Engineer: A tyrosine on one of the target's helices stands out at this site, with several binder residues gathered around it. The target is a bacteriocin immunity protein from Collimonas, possibly just one domain of it, and the binder is a nanobody.

Target sequence: MSTQLEKISIDAYFKKIETLSALSLYGQNVKIATHHIVKDVCEFAKNNANNPNTYLLALKEQLTAMANRTHPSMPGYKSTMEYAASLIVIHKL

Starting nanobody: QVQLVESGGGLVQAGASLRLSCAASGSSYITYIIPAGWYRQAPGKQRELVAAILSEDGSANYADSVKGRFTISRDRAKNMVYLQMNSLKPEDTAVYYCNFVYRARGDPYQSWGQGTQVTVSS

This is the structural model for those sequences.
């Protein structure tokens, strides 16, 4: 998969998790859906990315950075980003 | 910054309909995130969620007390969110607030409007 297509797909998965983070502010329990999206992106990276660990690290870093920039008045938004990042495991080989 | 303005409230008799509107405006560096909602607060009560748009295709969730009577919708081109309120009851009397989540220059924010009063007389 091209570098440009990788960036597009990372952004698409980030936006899916961002939507769930926002939904948590409207009374939705998003943990199961967040887990499913992270499982899906891990499988996508394994099958399609040039380097799955580099791909997933880029997404994990975006989620972590967004959580760190999220004001405490939006705790569900922050914690959903943190949860998604925690589910992304980078295995060193 | 996003500015939110609610409108369409008023005094009506039980059984009537009202359509609330919420206009969002801001700088060109705003990215709106899909969920948006309407809340209400009656005197002496806590603010409660009334309706929320949950997905890009417009699927929505409603408080049990308003299901079948209220419909949330939006016009993406105009950055408008609406609440159609049918079969209004005195128990629907409250200040209604809209709420959006958005990114401004990459940072996430949640904004609230000033509210619009809905009063339903028996």

Analyst: That is the target's Tyr26, numbering each chain sequentially rather than by an antibody scheme. Binder residues Pro35, Tyr39, Leu49, Ala52, Asn99 and Val101 surround it, and Asn99 hydrogen bonds to it. Along CDR3, the binder's Arg103 and Asp107 form salt bridges with target Glu18 and Arg69. All structures here, and all verdicts on whether binding improves, weakens or holds, are computed rather than measured.

Engineer: With the starting design as the parent, what does Gly106 to Asp do in the binder's CDR3?

Analyst: It ties in silico, so the parent stays. Position 106 hydrogen bonds to target Arg69 through its backbone, which either residue can supply. Binder Asp107 and Pro108 settle against that arginine, without evident benefit.

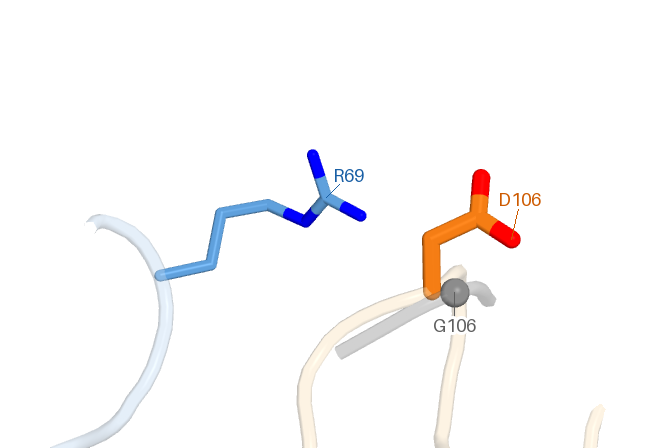
Gly106 to Asp beside target Arg69, with the old residue in gray, the new in orange and the target in blue. The close-ups each come from a single predicted structure, whose polar contacts are dashed; the text counts only contacts that most of the models share.

Engineer: What about Ile33 to Met, in CDR1?

Analyst: No change is expected, and it is not adopted. Ile33 rests against target Glu18, whereas methionine finds no lasting partner. New contacts elsewhere, from binder Asn61 to the backbone of target Tyr26 and binder Arg103 to target Met66, may compensate.

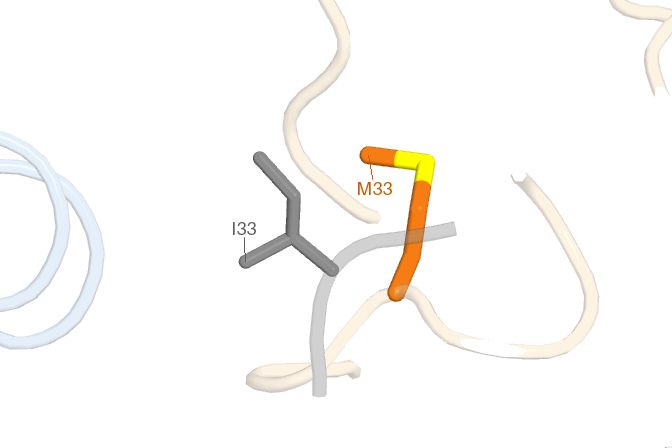
Ile33 to Met, with the old binder overlaid on the new pose and no target residue near enough to draw.

Engineer: And Gly106 to Ser?

Analyst: This variant is level with the parent in silico, and the parent stands. Serine keeps the backbone hydrogen bond to target Arg69, as aspartate does, which suggests the side chain matters little here.

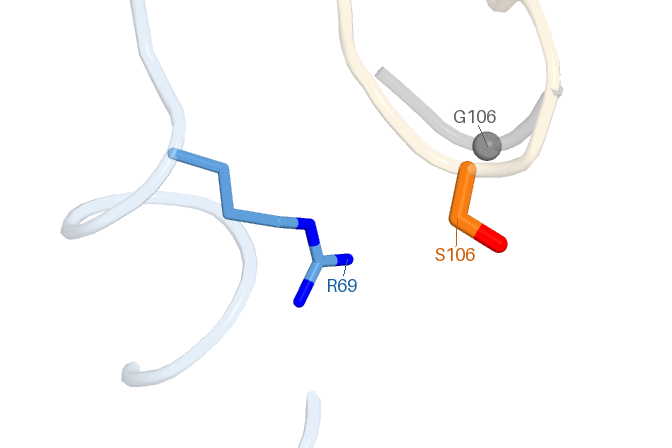
Gly106 to Ser beside target Arg69.

Engineer: How does Pro108 to Val fare, further along CDR3?

Analyst: It underperforms in silico. Proline lies against target Met66, Thr70 and Tyr77, and valine trades Thr70 for Met74. Binder Val101 also loses target Ala22 and Tyr77, and binder Arg103 loses its nonpolar contact with Glu18. Proline's ring restricts the backbone, so it may be holding those neighbors in place.

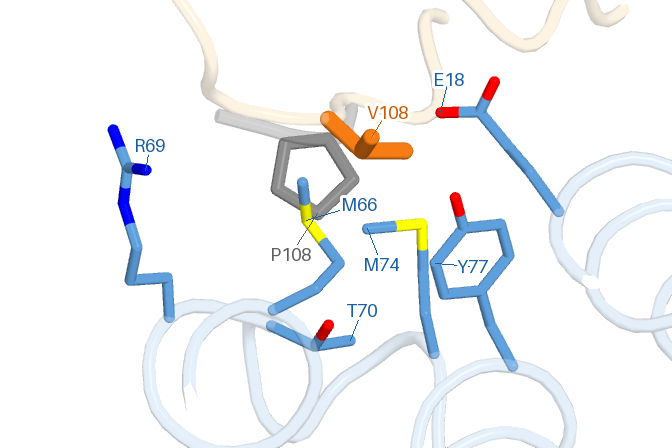
Pro108 to Val among target Met66, Thr70, Met74 and Tyr77.

Engineer: What happens with Leu54 to Tyr, in CDR2?

Analyst: It is expected neither to help nor to hurt, so leucine stays. Leucine touches target Leu23 and Gln28, while tyrosine keeps only Leu23. The larger ring seems tolerated but finds nothing new.

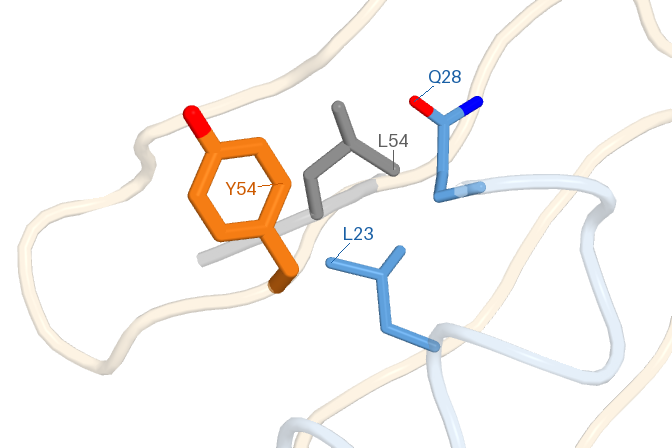
Leu54 to Tyr near target Leu23 and Gln28.

Engineer: And Asp107 to Gly, in CDR3?

Analyst: That outperforms in silico and becomes the parent. The salt bridge with target Arg69 disappears, glycine only grazes Met66 and Arg69, and binder Ile33 gains target Ala22. The contacts don't readily explain the gain. Exposed salt bridges often contribute little, and glycine may let the loop bend more comfortably.

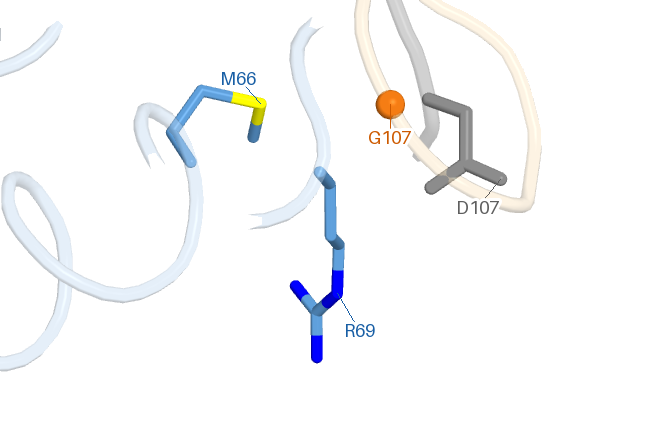
Asp107 to Gly near target Met66 and Arg69.

Engineer: On that parent, what does Pro108 to Leu do?

Analyst: It is expected to hurt badly. The parent's proline nestles among target Met66, Thr70, Met74 and Tyr77, but with leucine the complex cannot be modelled reliably. Being nonpolar is apparently not enough.

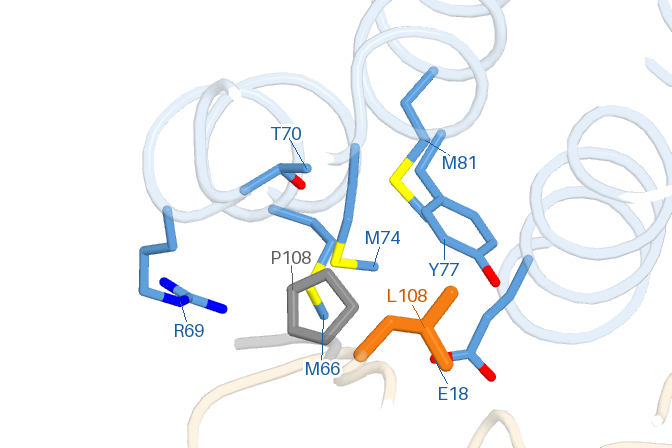
Pro108 to Leu near target Met66, Thr70, Met74 and Tyr77.

Engineer: What about Pro108 to Met?

Analyst: This variant underperforms by a wide margin in silico. Its placement is too uncertain to say what replaces proline's contacts. Methionine's flexible side chain presumably cannot stand in for a compact, rigid ring.

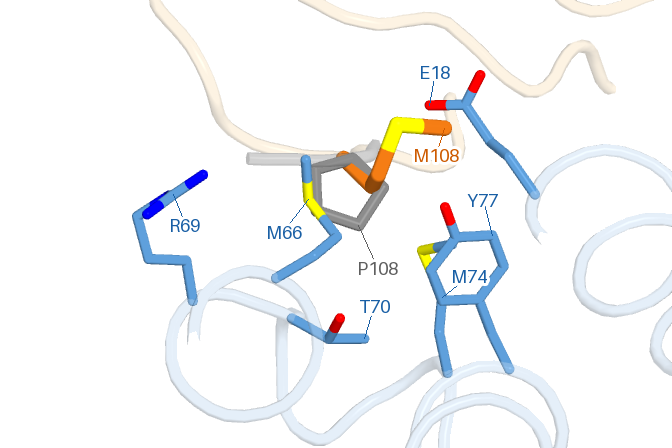
Pro108 to Met near target Met66, Thr70, Met74 and Tyr77.

Engineer: How about Ser28 to Gly together with Pro35 to Val, both in CDR1?

Analyst: The pair is expected to help, and both carry forward. Position 28 stays off the target either way. Valine keeps proline's contacts with target Ala22 and Tyr26 but drops Leu23. The loop seems to resettle: binder Ile33 lets go, Tyr32 reaches target Lys15 and Glu18, and binder Ile34 also meets Glu18. Binder Tyr39 loses its hydrogen bond to the backbone of target Leu25. Neither replacement can be credited alone.

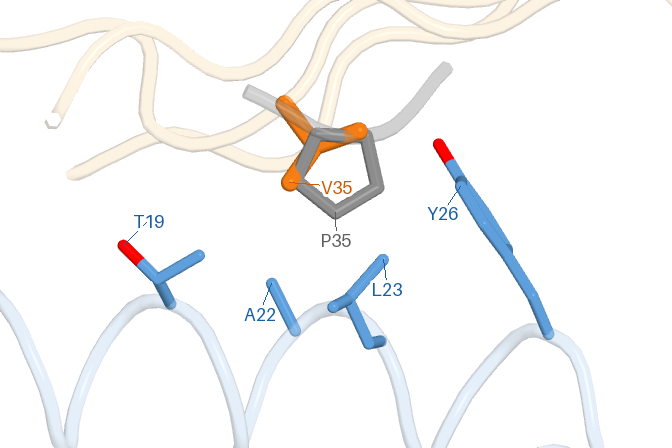
Pro35 to Val beside target Ala22, Leu23 and Tyr26.

Engineer: What of Ile34 to Tyr in CDR1, with Glu56 to Asp in CDR2?

Analyst: Together they heavily underperform in silico. Ile34 touches target Glu18, Ala22 and Tyr77, and tyrosine adds a hydrogen bond to Glu18 but loses Tyr77. In this parent, Glu56 lies against target Lys15 and Lys16 and forms a salt bridge with the latter, while the shorter aspartate merely brushes Thr19. Binder Tyr32 also leaves Glu18. Either replacement could be responsible.

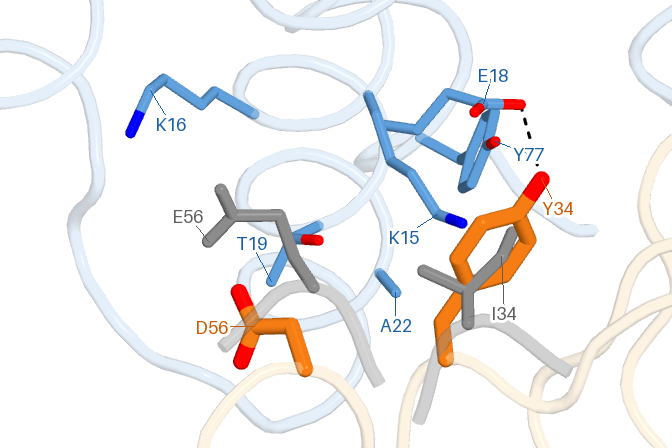
Ile34 to Tyr and Glu56 to Asp, with target Lys15, Lys16, Glu18, Ala22 and Tyr77.

Engineer: And Val35 to Phe alone?

Analyst: A large loss is expected. Valine sits against target Ala22 and Tyr26, whereas phenylalanine shifts to Leu23 and Tyr26. Binder Trp112 gains contact with Tyr26, but the space over Ala22 probably suits something smaller than an aromatic ring.

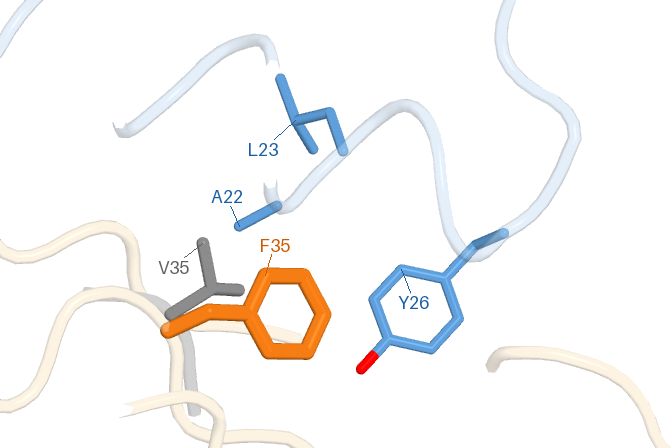
Val35 to Phe beside target Ala22, Leu23 and Tyr26.

Engineer: What does Tyr109 to Ala do in CDR3?

Analyst: It matches the parent in silico and is not carried forward. Both residues only skim target Met74, so the ring appears to add little to the interface.

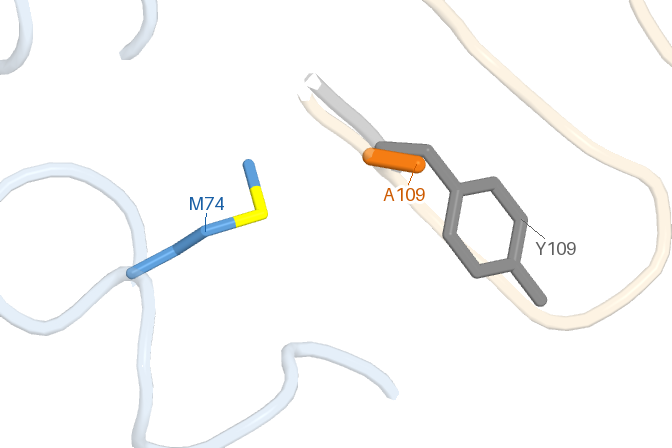
Tyr109 to Ala near target Met74.

Engineer: And Leu54 to Ile?

Analyst: This variant outperforms in silico and is the new parent. Both isomers touch target Thr19 and Leu23, so the differences lie elsewhere. Binder Tyr32 gains a hydrogen bond to target Glu18, binder Val35 reaches Leu23, and the backbone of binder Gly37 hydrogen bonds to Tyr26. Contacts with target Lys15 go, as does the salt bridge from binder Glu56 to Lys16. Isoleucine branches nearer the backbone, which may seat the binder better on this helix.

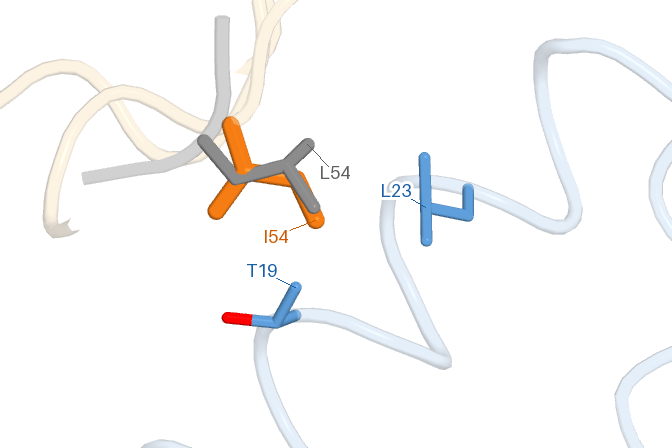
Leu54 to Ile against target Thr19 and Leu23.

Engineer: With that in place, how does Pro108 to Phe fare?

Analyst: It is expected to hurt severely. Proline's fit among target Met66, Thr70, Met74 and Tyr77 gives way to a model too uncertain to interpret. Extra bulk and lost backbone restraint are both plausible causes.

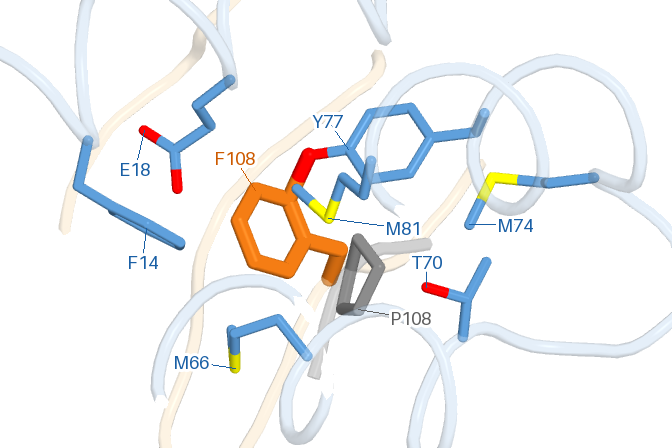
Pro108 to Phe near target Met66, Thr70, Met74 and Tyr77.

Engineer: What about Val35 to Pro with Ala36 to Gly, in CDR1?

Analyst: The variant underperforms sharply in silico. Valine covers target Ala22, Leu23 and Tyr26, but proline here holds none of them, and position 36 stays marginal to Tyr26. Binder Tyr32 and Ile34 release target Glu18 as binder Ile33 returns to it. That resembles a reversal of the earlier CDR1 shift, though the glycine may share the blame.

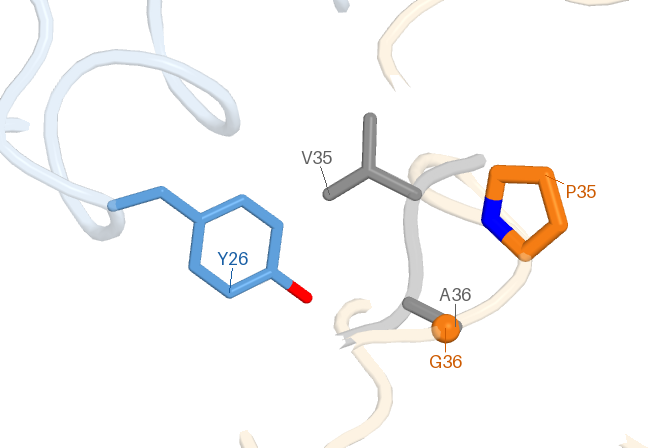
Val35 to Pro and Ala36 to Gly near target Tyr26, with the old binder overlaid on the new pose.

Engineer: And Ile34 to Ser combined with Pro108 to Leu?

Analyst: They are expected to hurt greatly. Both original residues touch target Tyr77 and its surroundings, and without them no trustworthy arrangement emerges. Leucine at 108 is very damaging alone in an earlier parent, so this says little about serine.

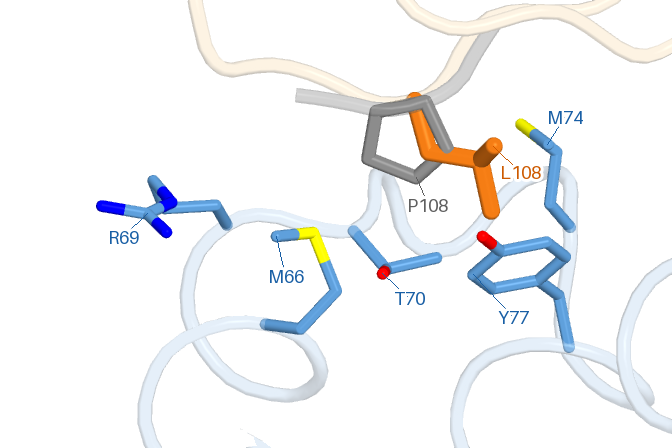
Pro108 to Leu near target Met66, Thr70, Met74 and Tyr77, with the variant overlaid on the parent's pose.

Engineer: What happens with Tyr109 to Asn?

Analyst: It underperforms in silico, despite new contacts. Where tyrosine skims target Met74, asparagine lies against His71. Binder Pro108 and Gln110 gain hydrogen bonds to the backbone of target His71 and Ser73, but Pro108 leaves Met74. Since alanine is tolerated, the cost probably comes from that shift rather than from losing the ring.

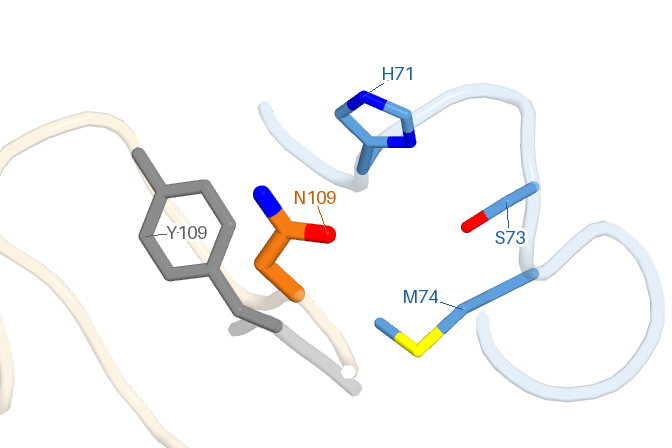
Tyr109 to Asn near target His71, Ser73 and Met74.

Engineer: How about Ile54 to Asn with Pro108 to Asn?

Analyst: That pair is expected to hurt considerably. Asn54 keeps target Thr19 but loses Leu23. Asn108 hydrogen bonds to target Tyr77 and the His71 backbone, yet gives up Thr70 and Met74, and binder Tyr32 leaves target Glu18. Polar amides may be poorly suited to these largely nonpolar patches, but their separate effects are unknown.

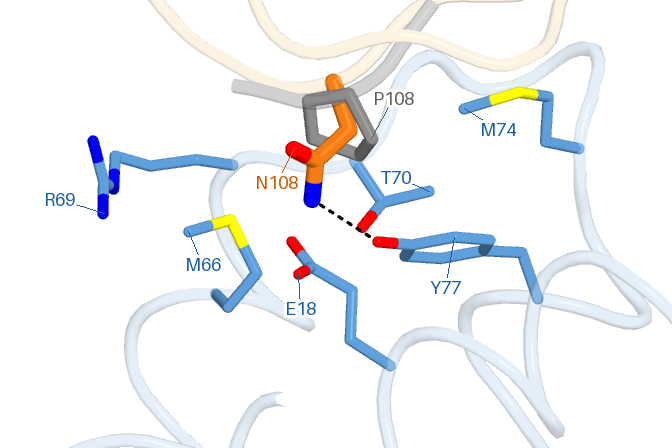
Pro108 to Asn among target Met66, Thr70, Met74 and Tyr77.

Engineer: And Pro108 to Tyr?

Analyst: In silico it underperforms drastically. Tyrosine keeps target Met66 and Tyr77, reaches Met81 and hydrogen bonds to Glu18, but loses Thr70 and Met74. Binder Tyr32 parts from target Glu18, and binder Ile54 from Thr19. The large ring seems to make its contacts at the expense of the other loops.

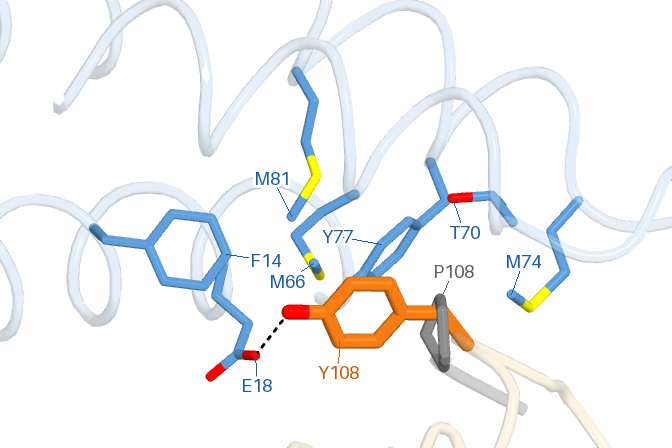
Pro108 to Tyr near target Glu18, Met66, Tyr77 and Met81.

Engineer: Which design comes out best overall?

Analyst: The one carrying Ser28 to Gly, Pro35 to Val, Leu54 to Ile and Asp107 to Gly. It far outperforms the start in silico, and its interface is predicted with confidence.

Final nanobody: QVQLVESGGGLVQAGASLRLSCAASGSGYITYIIVAGWYRQAPGKQRELVAAIISEDGSANYADSVKGRFTISRDRAKNMVYLQMNSLKPEDTAVYYCNFVYRARGGPYQSWGQGTQVTVSS

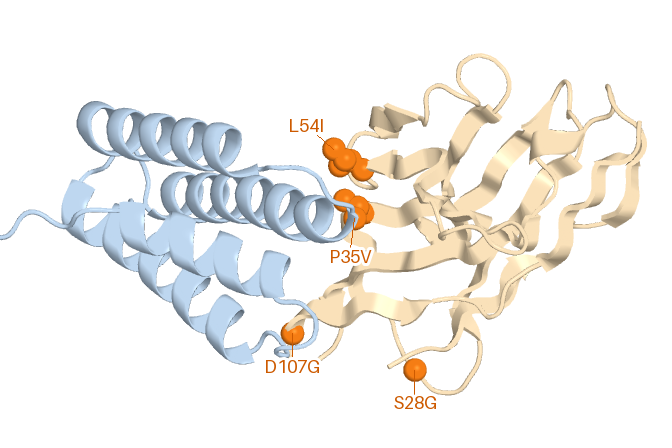
The whole final complex, with the target in pale blue, the binder in pale orange and side chains differing from the start as orange spheres.

Engineer: So what does this target want from a binder?

Analyst: The predictions favor enclosing target Tyr26 with binder Val35, Tyr39, Leu49, Ala52 and Val101, with hydrogen bonds from Asn99 and the Gly37 backbone. Apart from position 35, that cluster is never varied. They favor compact, branched nonpolar side chains at binder positions 34, 35 and 54, covering target Thr19, Ala22 and Leu23, though the evidence at 34 comes only from paired replacements. Target Glu18 is met by a hydrogen bond from binder Tyr32 and a salt bridge from Arg103.

The clearest preference is for proline at binder position 108, against target Met66, Thr70, Met74 and Tyr77, since every variant lacking it does worse. Glycine is favored over aspartate at 107, while 106 is tolerant. The predictions argue against replacing Pro108, putting phenylalanine at 35 or asparagine at 109, and assuming that an extra hydrogen bond or salt bridge must make a better design.